# Side-chain changes in a minibinder against RPABC3

RPABC3 is a subunit shared by eukaryotic RNA polymerases I, II and III. The site studied here spans several strands and their neighboring loops, where aromatic and aliphatic side chains and a pair of glycines lie among charged residues.

Target sequence: MSTDNILFQDIFDIKDLDPQGKRFDRVSRLVARSENYEMDLTLDFNAEIYPLKVGEKFSLVLASSLSLEANANSSGVEKKESWRERAPGERDLSDEYEYVMFGKVYRYEDSNKGASAGQQVSVYVSYGGLLMCLEGDYRHLQNLTVGENIYLLIRK

Starting minibinder, 84 residues: MDEDDIESVIIYIFIVKVYGEIYITLMFFFYDKDGNVVGDDFGNQRVEEDEADEKIYEFFLDNNYDFELIEDDFGVLVYRIKER

Predicted starting complex, target first:
């Protein structure tokens, strides 16, 4: 039922942290490889408040909304453009995850080495200036669109 | 960062939720008159769900800056600040 808002999901294994050093003391860049779809991930994250280590695995979800059901209008709460709007006691997808941030897809590149079959793509997302690159077979990334706002959700 | 060369500041302001707690995250980029980044800063402030807009507003009022909203992208705010 809620699969309509899930744009991508996999489990990643962290292979490296800050391979080119840190720009900000409180931010790290992880490099990870997915378990199921052979995706390569590079992700800036708020390491001060959510530390991760090489060798850890995490579930990653990209979603178009945090709604668990079709009820987007919560009783007693006016809808705002805020990504985090819910009534007291109401739940959303972020309650099932440890780390959540919101961003926008800003680039989608096709890597077509000699043929269109088996195409590799790179999708780039900015979460307020924290950057992500997700690379792999386009068939697993085709639900992502440049200009789209998305949620990133992580749990160990 | 204590350079007298700062001409403008770009601030990215966005929300990160970690272990059920809401944080305002701020990323600062300090630019000289030639457009070079001469400094940066990064901070997290824990807030209640409905406090974010008030905290951002208080920051700009308390510092008495002339500011311009460059981008408002569904809760990701980008400001340019000019010294008066």
């Amino acid at each position: 039922m809620s699969t309509d808002n899930i744009l991508f999901q996999d489990i990643f294994d962290i292979k490296d942290l800050d391979p080119q050093g840190k720009r900000f003391d409180r931010v790290s860049r992880l490099v990870a490889r997915s378990e199921n779809y052979e995706m390569d991930l590079t992700l800036d994250f708020n390491a001060e408040i959510y530390p991760l280590k090489v060798g850890e695995k995490f579930s990653l979800v990209l979603a178009s909304s945090l709604s668990l059901e079709a009820n987007a209008n919560s009783s007693g709460v006016e809808k705002k453009e805020s990504w985090r709007e819910r009534a007291p006691g109401e739940r959303d997808l972020s309650d099932e995850y440890e780390y959540v941030m919101f961003g926008k897809v800003y680039r989608y590149e096709d890597s077509n080495k000699g043929a269109s079959a088996g195409q590799q793509v790179s999708v780039y997302v900015s979460y307020g200036g924290l950057l992500m690159c997700l690379e792999g077979d386009y068939r697993h990334l085709q639900n992502l669109t440049v200009g789209e706002n998305i949620y990133l959700l992580i749990r160990k | 960062m204590d350079e007298d060369d700062i001409e403008s500041v770009i601030i990215y302001i966005f929300i990160v939720k970690v272990y059920g707690e809401i944080y305002i995250t701020l990323m600062f980029f300090f630019y000289d008159k030639d457009g070079n980044v001469v400094g940066d800063d990064f901070g997290n402030q824990r807030v209640e769900e409905d406090e974010a807009d008030e905290k951002i507003y208080e920051f700009f009022l308390d510092n008495n800056y002339d500011f311009e909203l460059i981008e408002d992208d569904f809760g990701v705010l980008v400001y340019r600040i000019k010294e008066r």

All structures, and every shift in binding, were computed and not checked by experiment. Each variant was made from and compared with the working design, the best so far, which was initially the starting sequence.

## Phe14Tyr and Ile22Val

Phe14, on binder strand 1, rested against target Gly128 and Leu130, while Ile22 on strand 2 only grazed target Arg84. The variant was predicted to bind worse and could not be placed reliably. A hydroxyl may suit that nonpolar patch poorly, but neither change was tested alone.

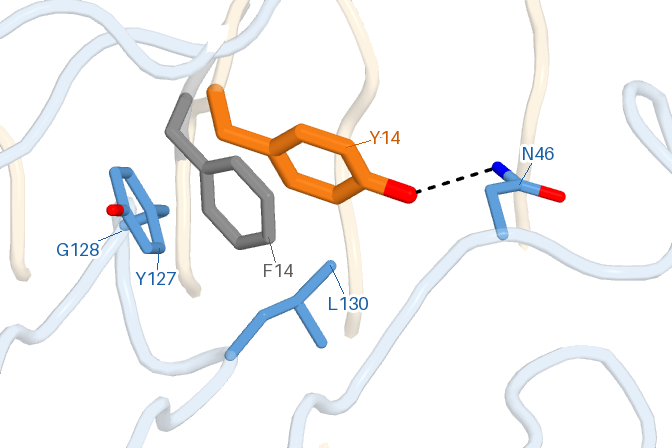
Phe14Tyr, with the old side chain gray, the new one orange, and target residues including Gly128 and Leu130 blue. Here and below, any dashes link polar atoms that lie close in one sampled model; the description keeps to bonds found in a majority of the models.

## Phe42Tyr

On binder strand 3, Phe42 touched target Phe24, Arg26, Val27 and Asn46, and its backbone hydrogen-bonded to that arginine. Tyrosine was computed to be unfavorable. No dependable pose emerged, but the ring's surroundings may leave little room for a polar tip.

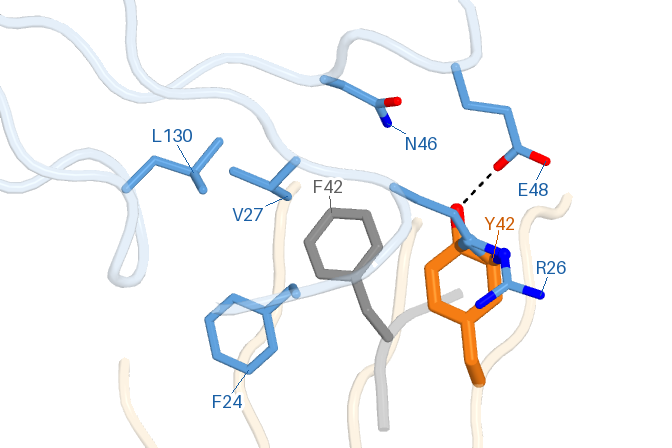
Phe42Tyr among target Phe24, Arg26, Val27 and Asn46.

## Glu49Lys

Glu49, in binder helix 1, brushed target Arg84 and Arg86. The charge reversal came out behind in the prediction. Lysine only just reached target Ala87, and the two arginines probably favor an acidic neighbor.

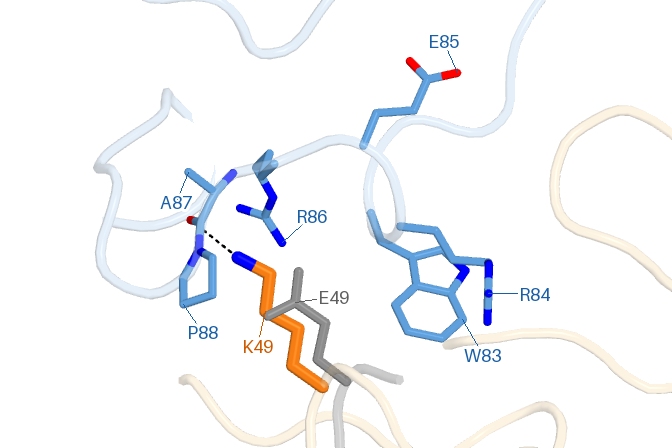
Glu49Lys beside target Arg84, Arg86 and Ala87.

## Val16Thr and Phe29Leu

The binder's Val16 (strand 1) lay against target Tyr99, and its Phe29 (strand 2) against target Arg23 and Phe24. Together the changes were predicted to be harmful, and the pose was uncertain. Either the added polarity or the lost ring could have been responsible.

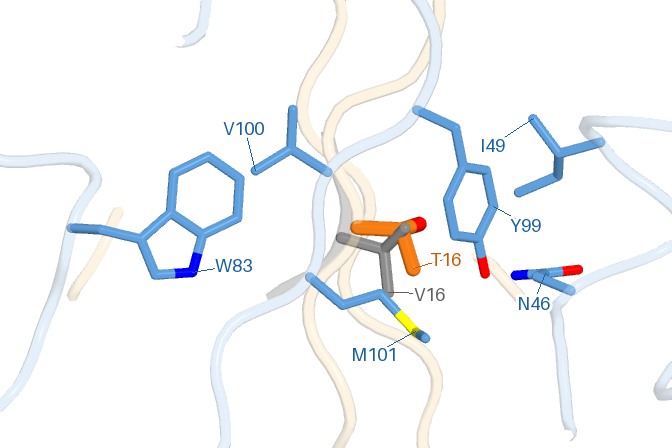
Val16Thr near target Tyr99, Val100 and Met101.

## Tyr19Trp

Tyr19, in a binder loop, contacted target Tyr50 and Glu98, sharing a backbone hydrogen bond with the latter. With tryptophan, the design was predicted to bind worse. The larger ring may not fit, though there was no trustworthy pose to show this.

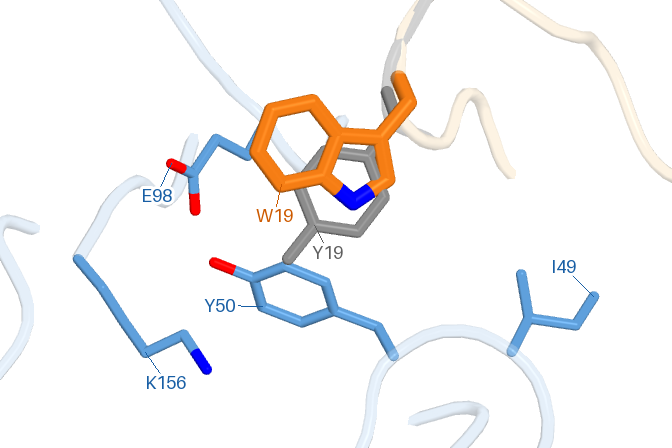
Tyr19Trp next to target Tyr50 and Glu98.

## Tyr19Arg and Phe42Tyr

This variant altered two binder rings, Tyr19 beside target Tyr50 and Phe42 beside target Val27. It came out far behind in the prediction, with no reliable placement. Since Phe42Tyr alone cost less, arginine at position 19 probably added its own penalty.

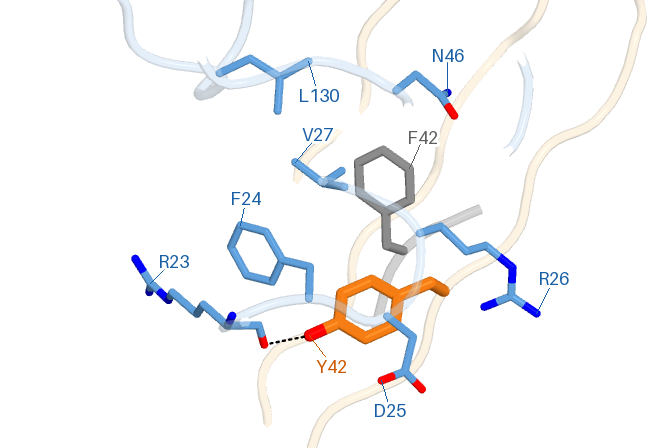
Phe42Tyr with target Arg23, Phe24, Arg26 and Val27.

## Phe42Tyr and Asp73Met

Phe42Tyr was next paired with replacement of Asp73, on binder strand 4, which formed a salt bridge with target Lys104. The pair was computed to be unfavorable, and its pose was unresolved. Methionine cannot form that bridge, but Phe42Tyr could explain the result by itself.

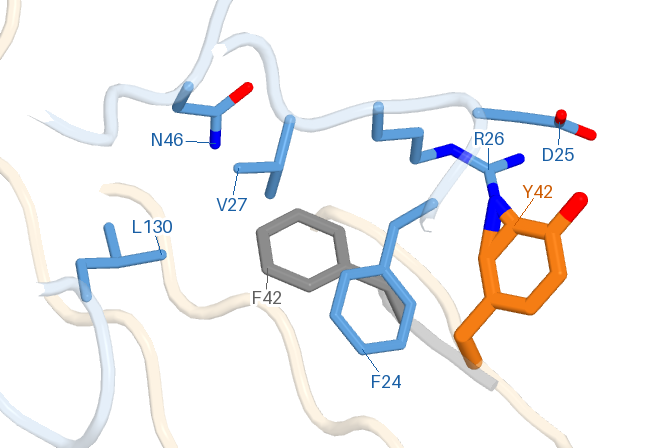
Phe42Tyr facing target Phe24, Val27 and Leu130.

## Phe29Tyr and Phe42Lys

Both binder phenylalanines leaned on target Phe24 and its neighbors. Replacing them was predicted to be harmful. Tyr29 still touched target Phe24 but not Arg23, Lys42 found no lasting partner, and binder Thr25 lost its hydrogen bond to target Asn46. Lost packing at position 42 is a plausible cause, although it was not isolated.

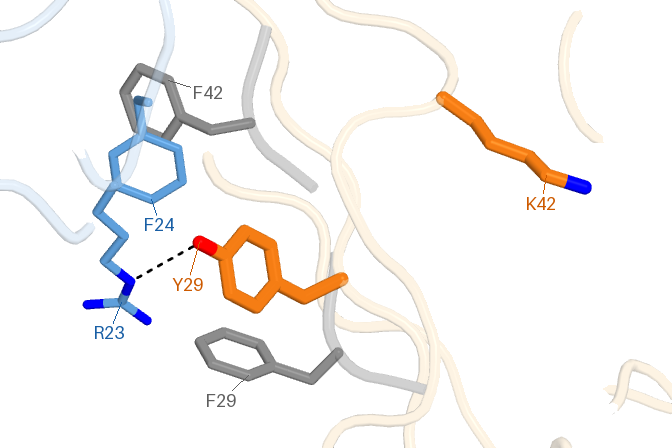
Phe42Lys and Phe29Tyr near target Arg23 and Phe24, with the old binder superimposed on the new pose.

## Asn44Ser and Phe74Glu

Asn44, on binder strand 3, hydrogen-bonded to target Asn46 and Glu48. Phe74, in a binder loop, touched target Glu81, Ser82 and Phe102. The changes were predicted to be harmless but offered no gain and were not kept. Ser44 retained only the bond to target Asn46, while Glu74 met target Glu81 and Phe102 and sat near the like charge of Glu85.

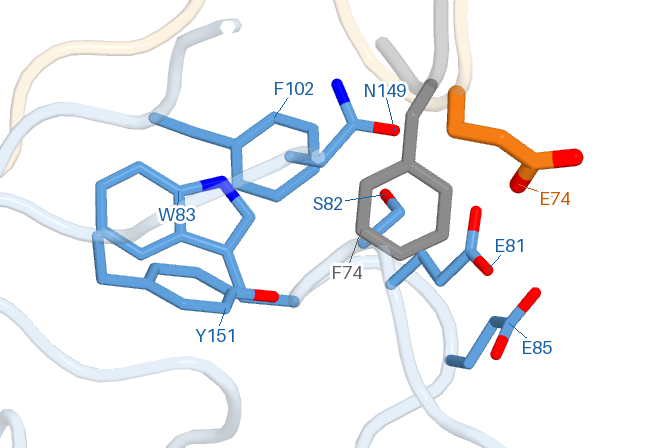
Phe74Glu among target Glu81, Glu85 and Phe102.

## Phe14Tyr and Val76Ala

The binder's Phe14 and Val76 (strand 5) both covered target Gly128. This variant came out behind in the prediction. Tyr14 kept the old ring's partners, but Ala76 made no stable contact, and binder Asp73 lost its salt bridge to target Lys104. Alanine may be too short here, though the hydroxyl could also have contributed.

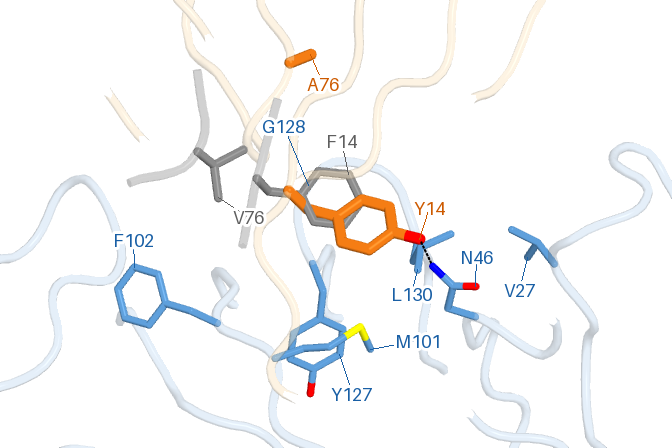
Phe14Tyr and Val76Ala around target Phe102, Gly128 and Leu130.

## Gly43Arg

Gly43, on binder strand 3, made only glancing contact with target Arg26. Arginine was predicted to bind better, and this variant became the working design. The new side chain had no consistent target partner, although binder Tyr12 now reached target Gly129. The contacts do not clearly explain the gain; replacing a flexible glycine may have steadied the strand.

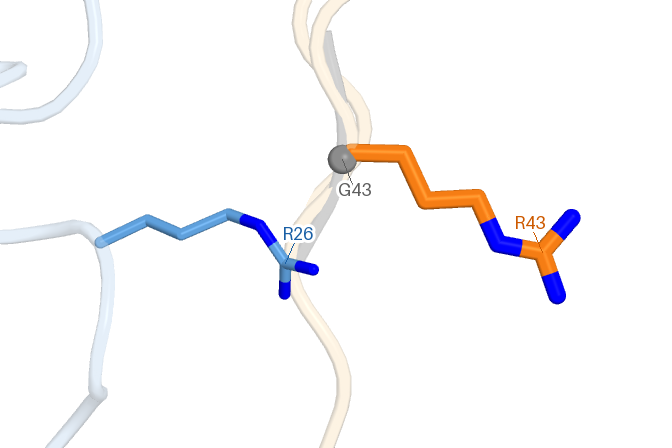
Gly43Arg beside target Arg26.

## Lys17Gln

Lys17, on binder strand 1, lay against target Trp83, hydrogen-bonded to Ser94 and formed a salt bridge with Asp95, close to the like charge of Arg86. Glutamine came out level in the prediction and was not adopted. It preserved a backbone hydrogen bond with target Val100 and bonded to target Arg84, which exchanged binder Asp53 for Glu49 as a salt-bridge partner. Gains and losses may have cancelled.

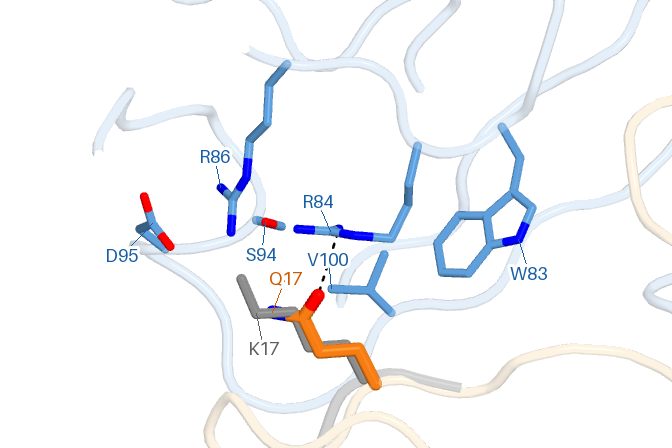
Lys17Gln with target Trp83, Arg84, Asp95 and Val100.

## Phe74Asp and Val76His

In the working design, Phe74 now touched target Lys80, Glu81, Phe102 and Asn149, while binder Val76 met target Gly128. The two changes were computed to be unfavorable. The binder shifted, bringing Asp74 to target Tyr106 and His76 to target Lys104 and Ser126. New hydrogen bonds to that serine apparently did not repay the lost salt bridges to target Arg84 and Lys104.

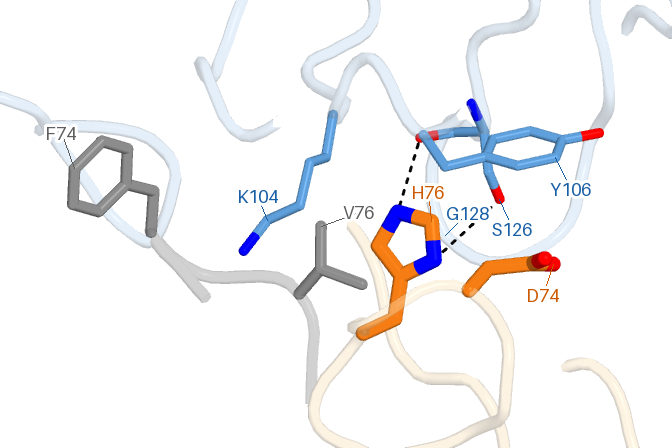
Phe74Asp and Val76His near target Lys104, Tyr106 and Ser126, with the old binder superimposed on the new pose.

## Phe29Val and Gly75Asp

Binder Phe29 rested on target Phe24, and the backbone of Gly75, on binder strand 5, hydrogen-bonded to target Arg84. The variant was predicted to bind far worse and had no credible pose. Removing the ring, crowding a charge into glycine's place, or both could account for this.

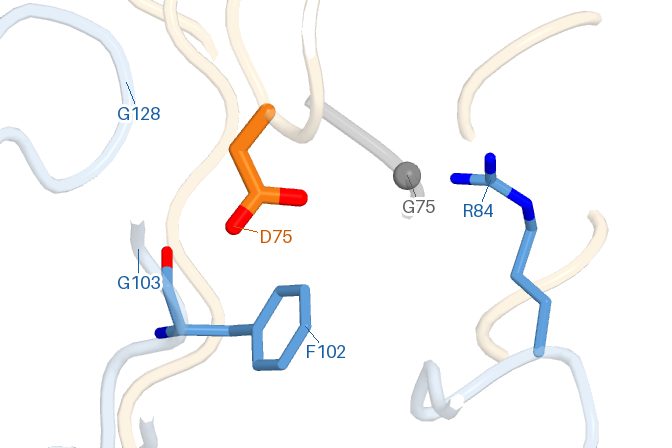
Gly75Asp near target Arg84, Phe102 and Gly103, with the variant superimposed on the earlier pose.

## Ile15Arg and Phe74Glu

Ile15, on binder strand 1, contacted target Trp83, while binder Phe74 lay by target Lys80 and Phe102. This pair came out ahead in the prediction and joined Gly43Arg in the working design. Arg15 stayed against the tryptophan, and Glu74 kept both those partners while forming a salt bridge with the lysine. Binder Val76 lost contact with target Gly128. The bridge may have helped, but Phe74Glu had brought no gain alongside Asn44Ser, so neither change can take sole credit.

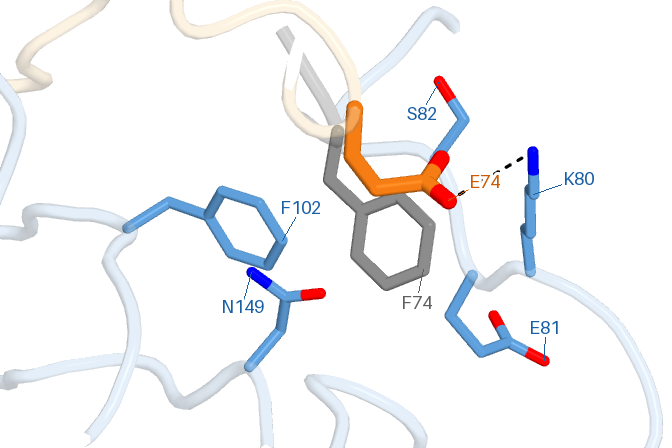
Phe74Glu beside target Lys80, Phe102 and Asn149.

## Tyr19Lys

The binder's Tyr19 still lay against target Tyr50 and Glu98. Lysine was predicted to be harmful. It kept the tyrosine contact and backbone bond but no longer packed against the glutamate, and binder Asp73 lost a hydrogen bond to target Asn149. With the tryptophan and arginine results, this suggests that tyrosine's particular shape matters here.

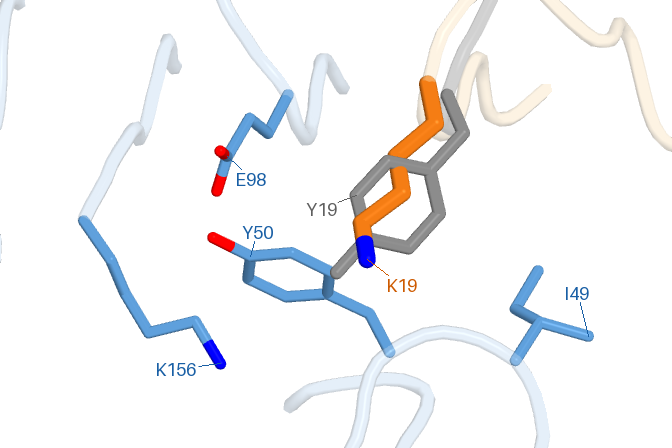
Tyr19Lys next to target Tyr50 and Glu98.

## Glu7Thr and Phe42Leu

Glu7, on binder strand 1, had no regular target partner, whereas binder Phe42 touched target Arg26, Val27 and Asn46. The combination was computed to be unfavorable. Thr7 stayed unengaged, and Leu42 kept the old contacts except the asparagine, suggesting that leucine filled the space less well.

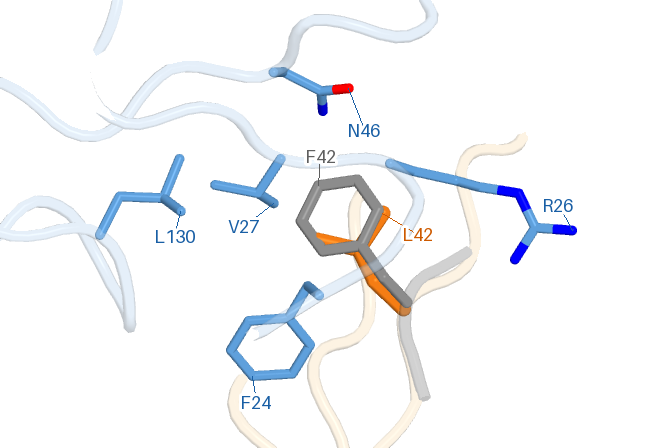
Phe42Leu among target Arg26, Val27 and Asn46.

## Val37Leu

Val37, in a binder loop, made no persistent contact with the target. The change was computed to be neutral and was not retained. Leucine made none either, which probably explains the result.

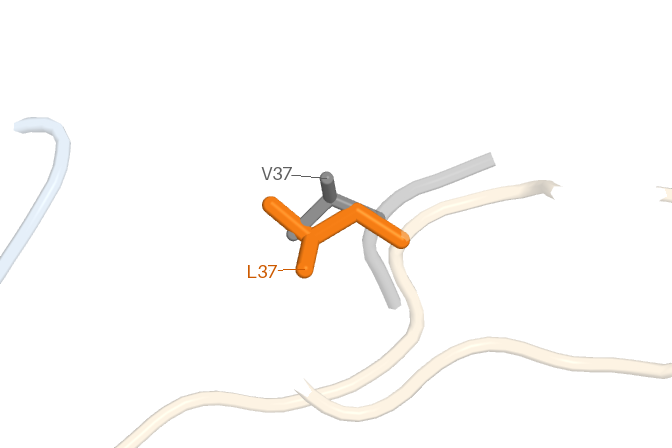
Val37Leu, with no target residue near enough to show.

## The resulting design: Ile15Arg, Gly43Arg and Phe74Glu

The best design carried these three changes and was predicted to bind far better than the starting one.

Final sequence: MDEDDIESVIIYIFRVKVYGEIYITLMFFFYDKDGNVVGDDFRNQRVEEDEADEKIYEFFLDNNYDFELIEDDEGVLVYRIKER

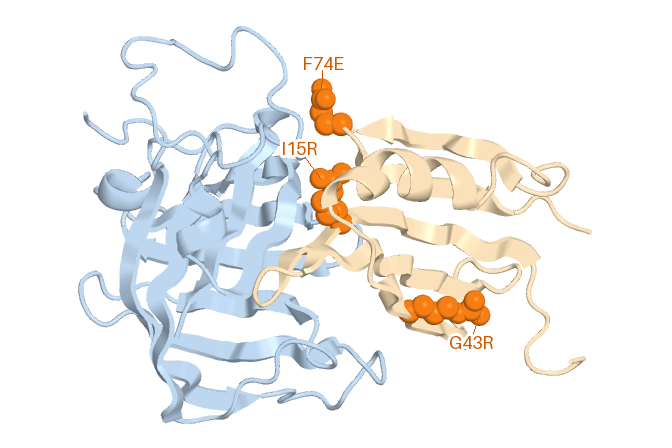
The final complex, with the target pale blue, the binder pale orange and the changed side chains as orange spheres.

## What the predictions favor against RPABC3

Binder strand 1 carried much of the modelled interface. Its Tyr12 and Phe14 covered target Gly128, its Val16 and Val18 met target Tyr99, and the backbones of binder Lys17 and Tyr19 paired with target Val100 and Glu98. The predictions favored phenylalanine at binder position 42 and tyrosine at 19. Paired changes gave weaker support for keeping the binder's Phe14, Val16, Phe29, Gly75 and Val76.

Around this core, the predictions favored arginine over glycine at 43, and arginine at 15 together with glutamate at 74, within reach of target Lys80. Acidic side chains at 49 and 73 complemented target Arg86 and Lys104, while position 17 accepted glutamine. The predictions argued against adding hydroxyls or charges to the nonpolar core, shrinking its aromatic side chains, and placing lysine at 49 beside the target's arginines.